The target is a peptide methionine sulfoxide reductase from Flavobacteriaceae, possibly a single domain of the protein. Its site is a face of beta strands with adjoining loops, bearing both aromatic and charged side chains. The binder is an antibody Fv. All structures and binding outcomes here are computed, not measured.

Target sequence: MMLPYLNSIPEGFCKGFYNKTPYRITKQIFNKGKSGKIFAEASDGSDFISLNYYITKRGFLLKPCEMASEKVVHFLRNITLCNETLSRENHLQK

Starting design: VH: EVQLVESGGGLVQPGGSLRLSCAASGFTSSISKDHWVRQAPGKGLEWVAYILRYIGLTDYADSVKGRFTISADTSKNTAYLQMNSLRAEDTAVYYCSRTQYAPGGQLGLGYWGQGTLVTVSS VL: DIQMTQSPSSLSASVGDRVTITCRASQAIDKGLAWYQQKPGKAPKLLIYAADTLYSGVPSRFSGSGSGTDFTLTISSLQPEDFATYYCQSGGTPYTFGQGTKVEIK

Predicted structure:
Amino acid sequence: MMLPYLNSIPEGFCKGFYNKTPYRITKQIFNKGKSGKIFAEASDGSDFISLNYYITKRGFLLKPCEMASEKVVHFLRNITLCNETLSRENHLQK
Amino acid sequence: EVQLVESGGGLVQPGGSLRLSCAASGFTSSISKDHWVRQAPGKGLEWVAYILRYIGLTDYADSVKGRFTISADTSKNTAYLQMNSLRAEDTAVYYCSRTQYAPGGQLGLGYWGQGTLVTVSS
Amino acid sequence: DIQMTQSPSSLSASVGDRVTITCRASQAIDKGLAWYQQKPGKAPKLLIYAADTLYSGVPSRFSGSGSGTDFTLTISSLQPEDFATYYCQSGGTPYTFGQGTKVEIK
């Protein structure tokens, strides 16, 4: 059940730890919360996480971008979020 | 073969506008940050802006906030820098550069174009 | 904003010398630091990222070290093609460059 882990990440910019490494995490929400994107990168450049997700009547759909689903699931289950939100990197121009 | 090609530089008067383009080719990843970095004649490198198209993140150096806008057209694999209210101190060679994300994480600015000259002069 | 201060601003050295350039960040940036080489009229080239990781194709005489605020680029045995200007850069936003260090032939 992945939805609680996704919902624990605030919209916009936040920081967390994964594998004892600081990550910068950005979450963007669309369609009144029915879909979203998450991008996270290790502060030292050693790794990154990218995914889309969708909440449909048929169920929850996790779509990793350019990586295995297992990597994304492990990240989402094992991050520890810092209680700090910085909005410097929050805006998409379409 | 990977390539970045800047275009759109030229001579413009103070207060004017100019749009730079950075066309990318040969890249296999859809996740990248496109950067603009400038270098005034005889001076060091100055980071200007980036865009990460995947999630719509942008940021700007304080010296250009409110005057410059970075954007991208994913279908053309091209990033743009719209420069408004230009000043003499904006005179520089403007490089586009790209980071890639790979299984080992983010590389620094590993790919660079050859630059396009912008001259802001009365 | 993060300021990046390089030392020295310039140096003179001979082929074969060990060269050390330092970079200080005004705020802790963990290991988020890159080093670049630039020759006149050319685009910069990435040497080191994540403070100590050698970019593909860069000779092993280049190395980086440090974390937090104090970082070092070392050239273990200077070669003729290494006479250039070197820049450090914060590896996260804002992606501030240092002012550069010019390495000249003695």

Numbering is sequential along each chain. Binder residues are marked VH or VL, and unmarked residues are the target's. The starting design is the first lead.

Step 1 is VH G56L + VH Y101W + VL T93H. VH Tyr101 lies against Phe39, Glu41 and Phe48 and hydrogen bonds to Glu41, while VH Gly56 brushes His91 and Leu92, and VL Thr93 brushes Arg88. Predicted binding is unchanged. VH Trp101 keeps the packing without the hydrogen bond, which suggests the bond is dispensable. The other new side chains only graze the target.

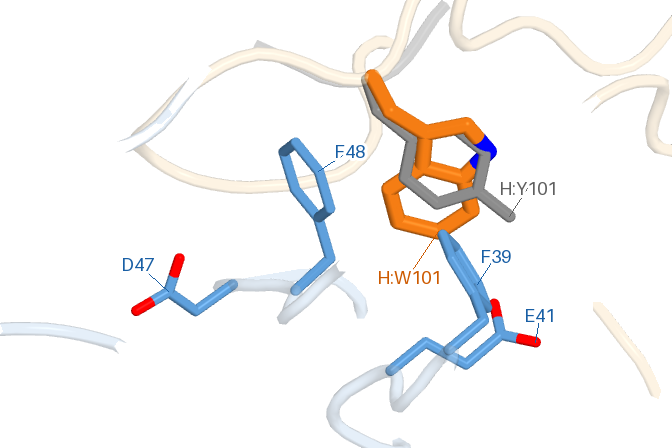
VH Y101W beside Phe39, Glu41, Asp47 and Phe48, with the old side chain gray, the new one orange and target residues blue. Throughout, dashed lines are the polar contacts of just the one model drawn; the text follows the consensus of the predictions, so the two can differ.

Step 2, VH S30N + VH Y101L, alters the same tyrosine and a CDR-H1 serine that bonds to Glu66 through backbone and side chain. The design ranks about the same. VH Asn30 keeps only the backbone bond, and VH Leu101 still covers Phe39 and Phe48. New backbone bonds to His91 and Gln93 may offset the losses.

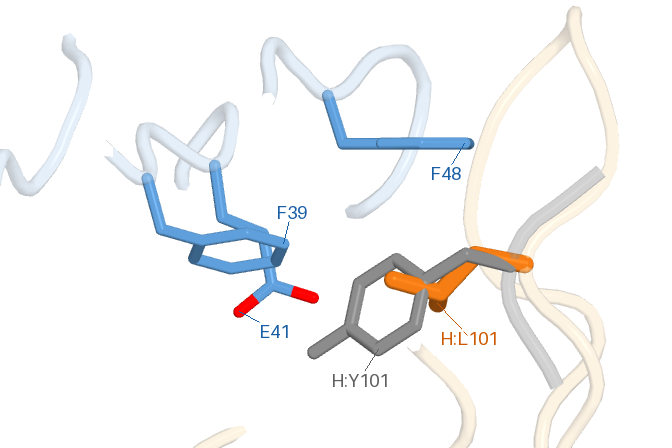
VH Y101L with Phe39, Glu41 and Phe48.

Step 3 is VH S30D + VH D59A + VH Y101I, revisiting both positions and replacing an aspartate that forms a salt bridge with Arg88. It ranks worse. VH Asp30 and VH Ile101 make much the same contacts as their counterparts in step 2, but VH Ala59 makes none. The lost bridge, or a carboxylate placed beside Glu66, could be responsible.

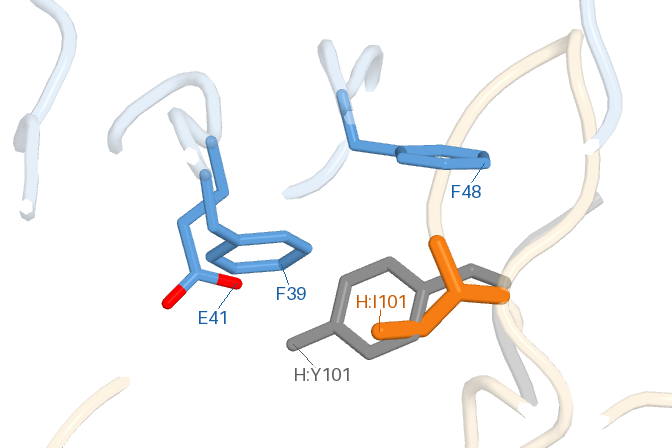
VH Y101I against Phe39, Glu41 and Phe48.

Step 4 is VH Y54F + VH G104D. VH Tyr54 in CDR-H2 rests on Phe39, Ser50 and Cys65, bonding to Lys37 through its backbone and to the Leu51 backbone through its hydroxyl. VH Gly104 skims Gly45 to Asp47. Predicted binding is improved, and this becomes the current lead. VH Phe54 gives up the hydroxyl bond but adds packing on Lys37, Leu51 and Asn52, whereas VH Asp104 remains peripheral. A closer fit of the ring is the likelier cause, though the changes are not separated.

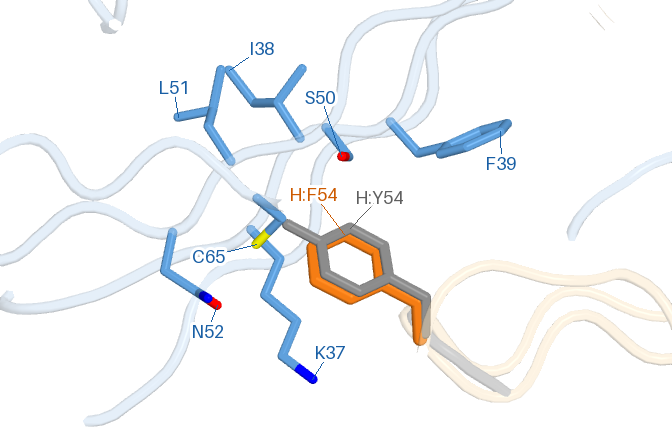
VH Y54F among Lys37, Ile38, Phe39, Ser50, Leu51, Asn52 and Cys65.

Step 5 tries VH D59N + VH Y101D. In the current lead, VH Asp59 only grazes Asn90, while VH Tyr101 still meets Phe39, Phe48 and Glu41. The design ranks far worse, and no reliable binding mode emerges. A carboxylate between two phenylalanines and a glutamate would plausibly be both poorly solvated and repelled.

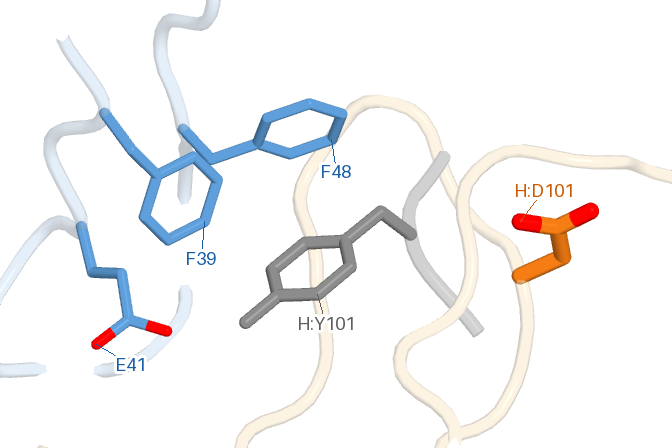
The VH Y101D position, with Phe39, Glu41 and Phe48.

Step 6, VH K33T + VH F54Y + VH D59Q, replaces the lysine paired with Glu41, the ring beside Phe39 and the aspartate near Asn90. It is predicted to bind far worse, with no dependable placement on the target. Since the starting design accommodates VH Tyr54, suspicion falls mainly on the lost salt bridge.

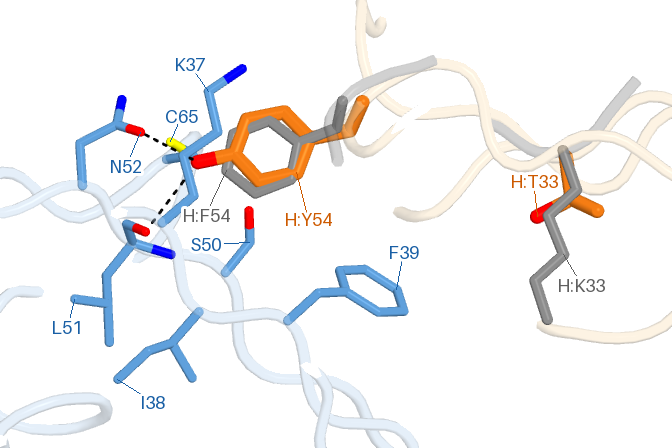
VH F54Y and VH K33T, with target residues including Lys37, Phe39, Ser50 and Cys65.

Step 7 is VH Y101N + VL T93S, changing the tyrosine on Phe39 and Phe48 and a CDR-L3 threonine with no lasting contact. The predicted effect is neutral. VH Asn101 disengages, but VH Gln106 now meets Phe48 and VL Ser93 reaches Glu89, perhaps compensating.

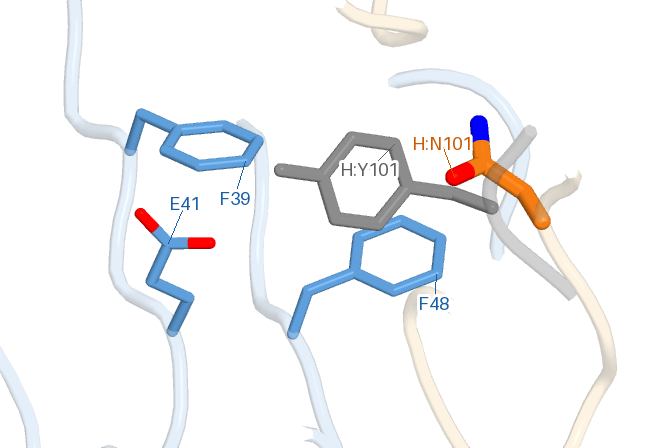
VH Y101N near Phe39, Glu41 and Phe48.

Step 8, VH S30K + VH F54L, changes the serine bonded to Glu66 and the ring that spans Lys37, Phe39, Ser50 to Asn52 and Cys65. Predicted binding is reduced. VH Leu54 keeps its backbone bond but packs only against Cys65, and VH Lys30 forms no salt bridge with Glu66. Leucine is probably too small to cover this patch.

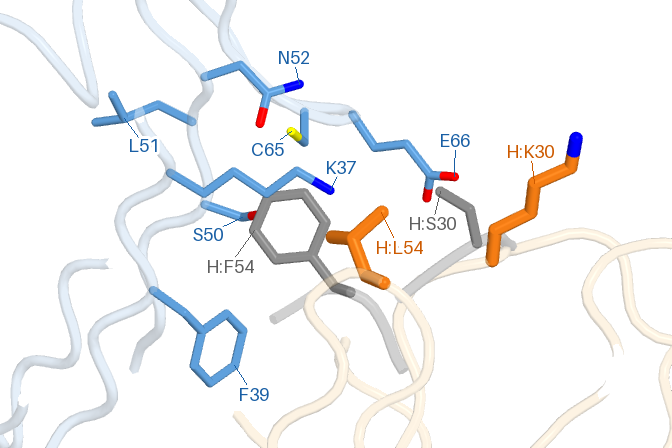
VH F54L and VH S30K, with Lys37, Phe39, Ser50, Leu51, Asn52, Cys65 and Glu66.

Step 9 is VH G56M + VH D59Y + VH Y101I. The glycine has no stable contact, the aspartate grazes Asn90, and the tyrosine meets Phe39, Phe48 and Glu41. The combination is predicted to weaken binding. The binder shifts, with VH Tyr59 lying on Leu92 and Gln93, VH Ile101 retaining only Phe48 and VH Met56 unengaged. Contact with the target's C-terminal tail apparently does not repay the losses on the strands.

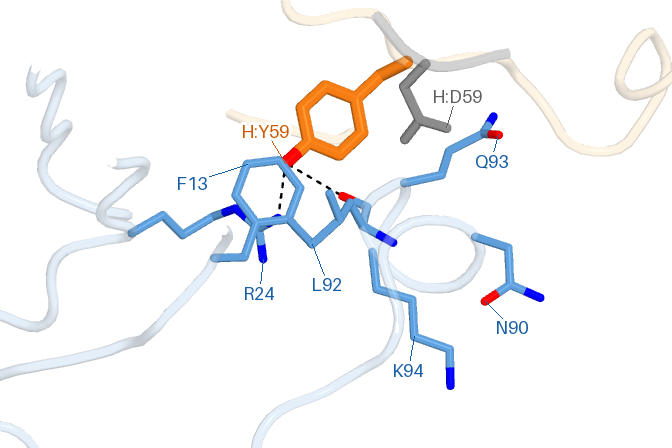
VH D59Y, with Arg24 and the stretch around Asn90, Leu92 and Gln93.

Step 10 is VH Y50F + VH I55V + VH D59E. VH Ile55 sits on Thr26, Gln28 and Lys37 to Phe39, while the other two touch little or nothing. It ranks level with the current lead. VH Val55 packs less widely but bonds to Gln28 through its backbone, VH Glu59 forms a salt bridge with Arg24, and VH Phe50 stays clear. Gains and losses may cancel.

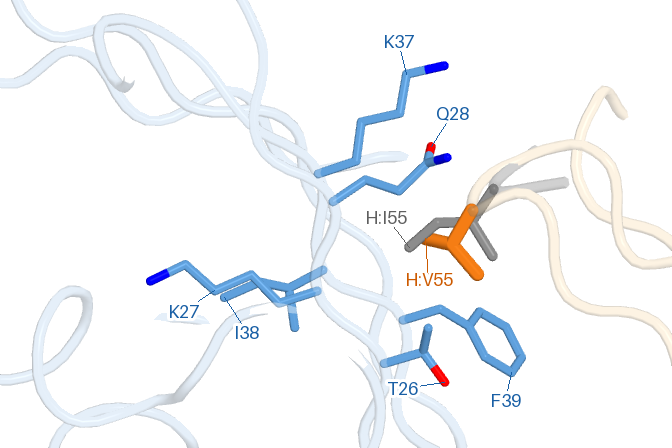
VH I55V over Thr26 to Gln28 and Lys37 to Phe39.

Step 11, VH S30G + VH D104V, replaces the serine at Glu66 and the aspartate skimming Gly45 to Asp47. Predicted binding is unchanged. VH Gly30 preserves the backbone bond, VH Ala102 now touches Glu66, and VH Val104 makes no contact. Neither original side chain appears essential, which supports crediting the ring in step 4.

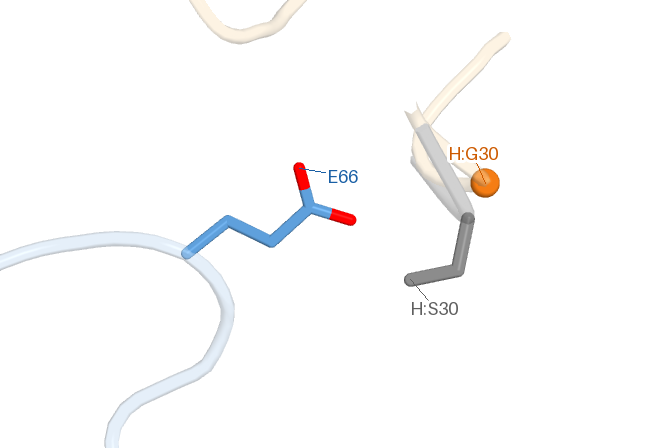
VH S30G next to Glu66.

Step 12 is VH L52S + VH G56K + VL I29A. Of the old residues, only VH Leu52 engages the target, at Phe39. The predicted effect is negative. The binder moves, VH Lys56 engages Leu92 and Lys94, and VH Ser52 and VL Ala29 make only glancing contact. The bonds from VH Ser30 to Glu66 and VH Phe54 to Lys37 disappear, so the tail again seems a poor substitute for the main site.

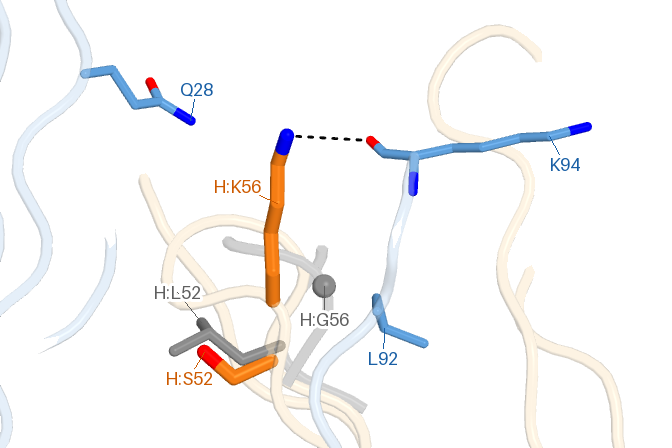
VH G56K and VH L52S near Gln28, Leu92 and Lys94, with the old binder overlaid on the new pose.

Step 13, VL D30Q + VL K31D, turns to CDR-L1, where the aspartate hydrogen bonds to Ser43 and the lysine brushes Asp44. The design ranks worse. The Ser43 bond is gone, and both new residues merely graze Asp44. Exchanging a positive charge for a negative one beside that aspartate may add to the cost.

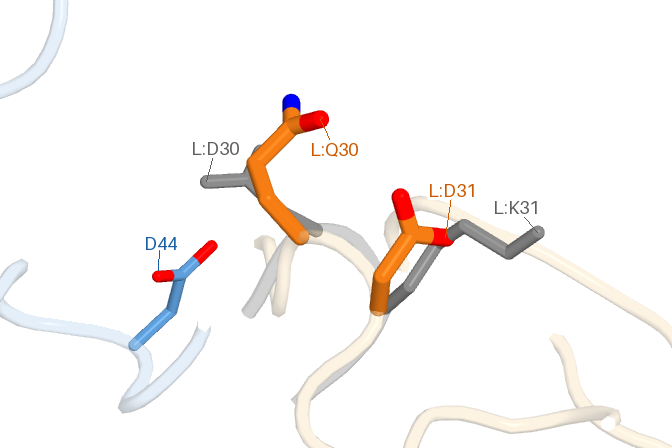
VL D30Q and VL K31D beside Asp44, with the old binder overlaid on the new pose.

Step 14 is VH T58V + VH Y101F. The threonine skims Asn90, His91 and Gln93, and the tyrosine meets Phe39, Phe48 and Glu41. The ranking holds about level. VH Val58 packs on His91 and Gln93 and pairs backbones with His91, while VH Phe101 keeps only Phe48. The tyrosine hydroxyl again looks optional.

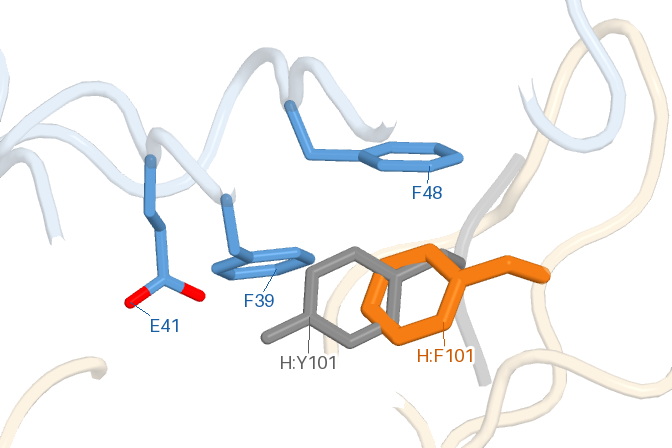
VH Y101F with Phe39, Glu41 and Phe48.

Step 15 is VH I31Y + VH I55V + VH D59E. VH Ile31 rests on Glu66, VH Ile55 lies across the strands, and VH Asp59 grazes Asn90. Predicted binding is sharply reduced, leaving no trustworthy pose. The latter two changes are tolerated in step 10, which points to VH Tyr31, probably too bulky for its space.

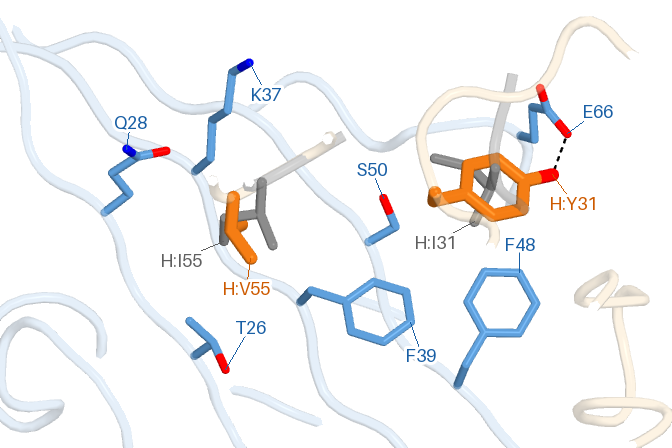
VH I55V and VH I31Y, with target residues including Thr26, Lys37, Phe39, Phe48 and Glu66.

Step 16, VH I55V + VL T93D, changes that same isoleucine on the strands and the unengaged CDR-L3 threonine. It is predicted to strengthen binding and becomes the current lead. VH Val55 keeps Thr26, Lys37 and Phe39, and VL Asp93 lies against Arg24, although VL Asp30 loses its bond to Ser43. Charge complementarity with Arg24 may help, but the similar pairing in step 10 brings no gain, so the cause is uncertain.

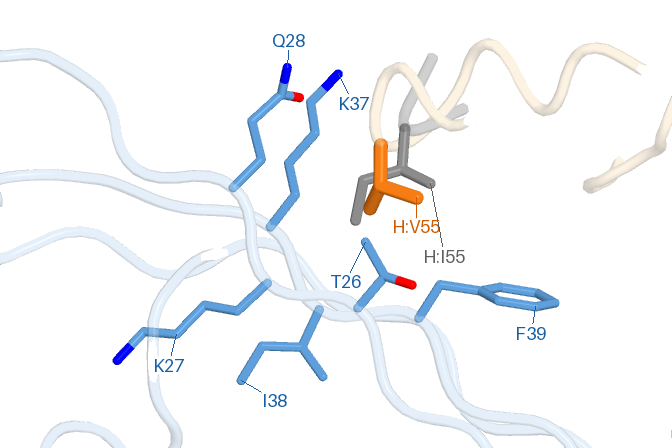
VH I55V beside Thr26 to Gln28 and Lys37 to Phe39.

Step 17 is VL G91N + VL G92Y + VL D93R. Both glycines brush Arg24, and the aspartate rests against it. The design is predicted to bind better and takes over as the current lead. In a shifted pose, VL Asn91 bonds to Arg24 through its backbone and to the Ser43 backbone through its side chain. VL Tyr92 packs on Ser43, while VL Arg93 has no stable partner. Side chains in place of the glycines probably give CDR-L3 a firmer hold on the Ser43 loop.

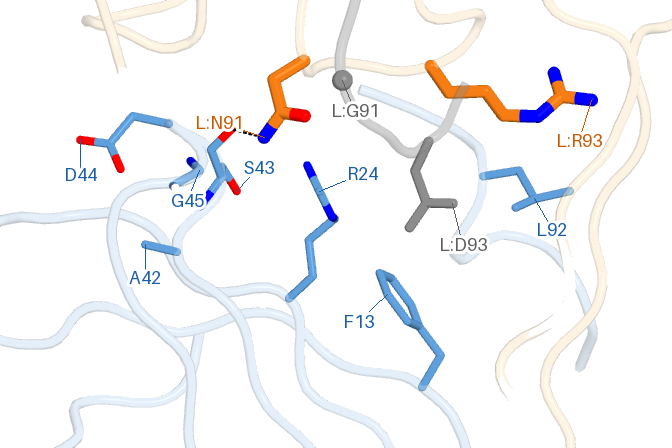
VL D93R and VL G91N, with Arg24 and Ala42 to Gly45 among the target residues.

The step 17 design is the best overall, ranking far better than the start with a confidently predicted interface. It carries VH Y54F + VH I55V + VH G104D + VL G91N + VL G92Y + VL T93R.

Final design: VH: EVQLVESGGGLVQPGGSLRLSCAASGFTSSISKDHWVRQAPGKGLEWVAYILRFVGLTDYADSVKGRFTISADTSKNTAYLQMNSLRAEDTAVYYCSRTQYAPDGQLGLGYWGQGTLVTVSS VL: DIQMTQSPSSLSASVGDRVTITCRASQAIDKGLAWYQQKPGKAPKLLIYAADTLYSGVPSRFSGSGSGTDFTLTISSLQPEDFATYYCQSNYRPYTFGQGTKVEIK

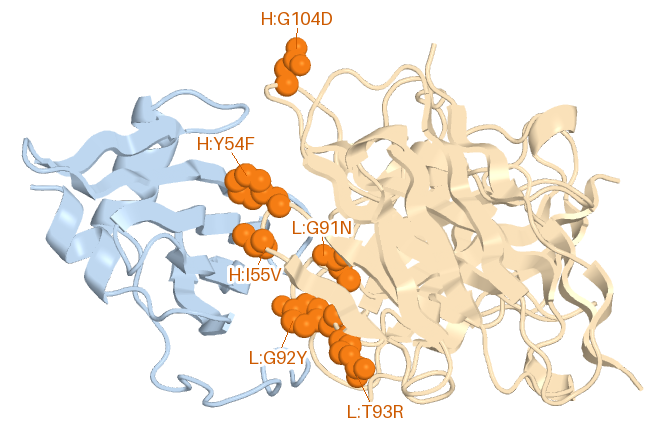
The final complex, with the target pale blue, the binder pale orange and side chains that differ from the start as orange spheres.

The predictions favor hydrophobic cover around Phe39: phenylalanine at VH 54, a small branched residue at VH 55, leucine at VH 52 and isoleucine at VH 31. Around that core, they favor VH Lys33 paired with Glu41, backbone bonds from VH 30 to Glu66 and from VH 54 to Lys37, and a CDR-L3 that engages Arg24 and Ser43, here through VL Asn91 and VL Tyr92. VH 101 keeps tyrosine against Phe39 and Phe48 but tolerates several uncharged replacements.

Because every step combines changes, the cautions are inferences. The predictions disfavor bulk at VH 31, a smaller side chain at VH 54, loss of VH Lys33, and new acidic residues facing Glu41, Asp44 or Glu66. They also give no reward for reaching the C-terminal tail at the expense of the strands.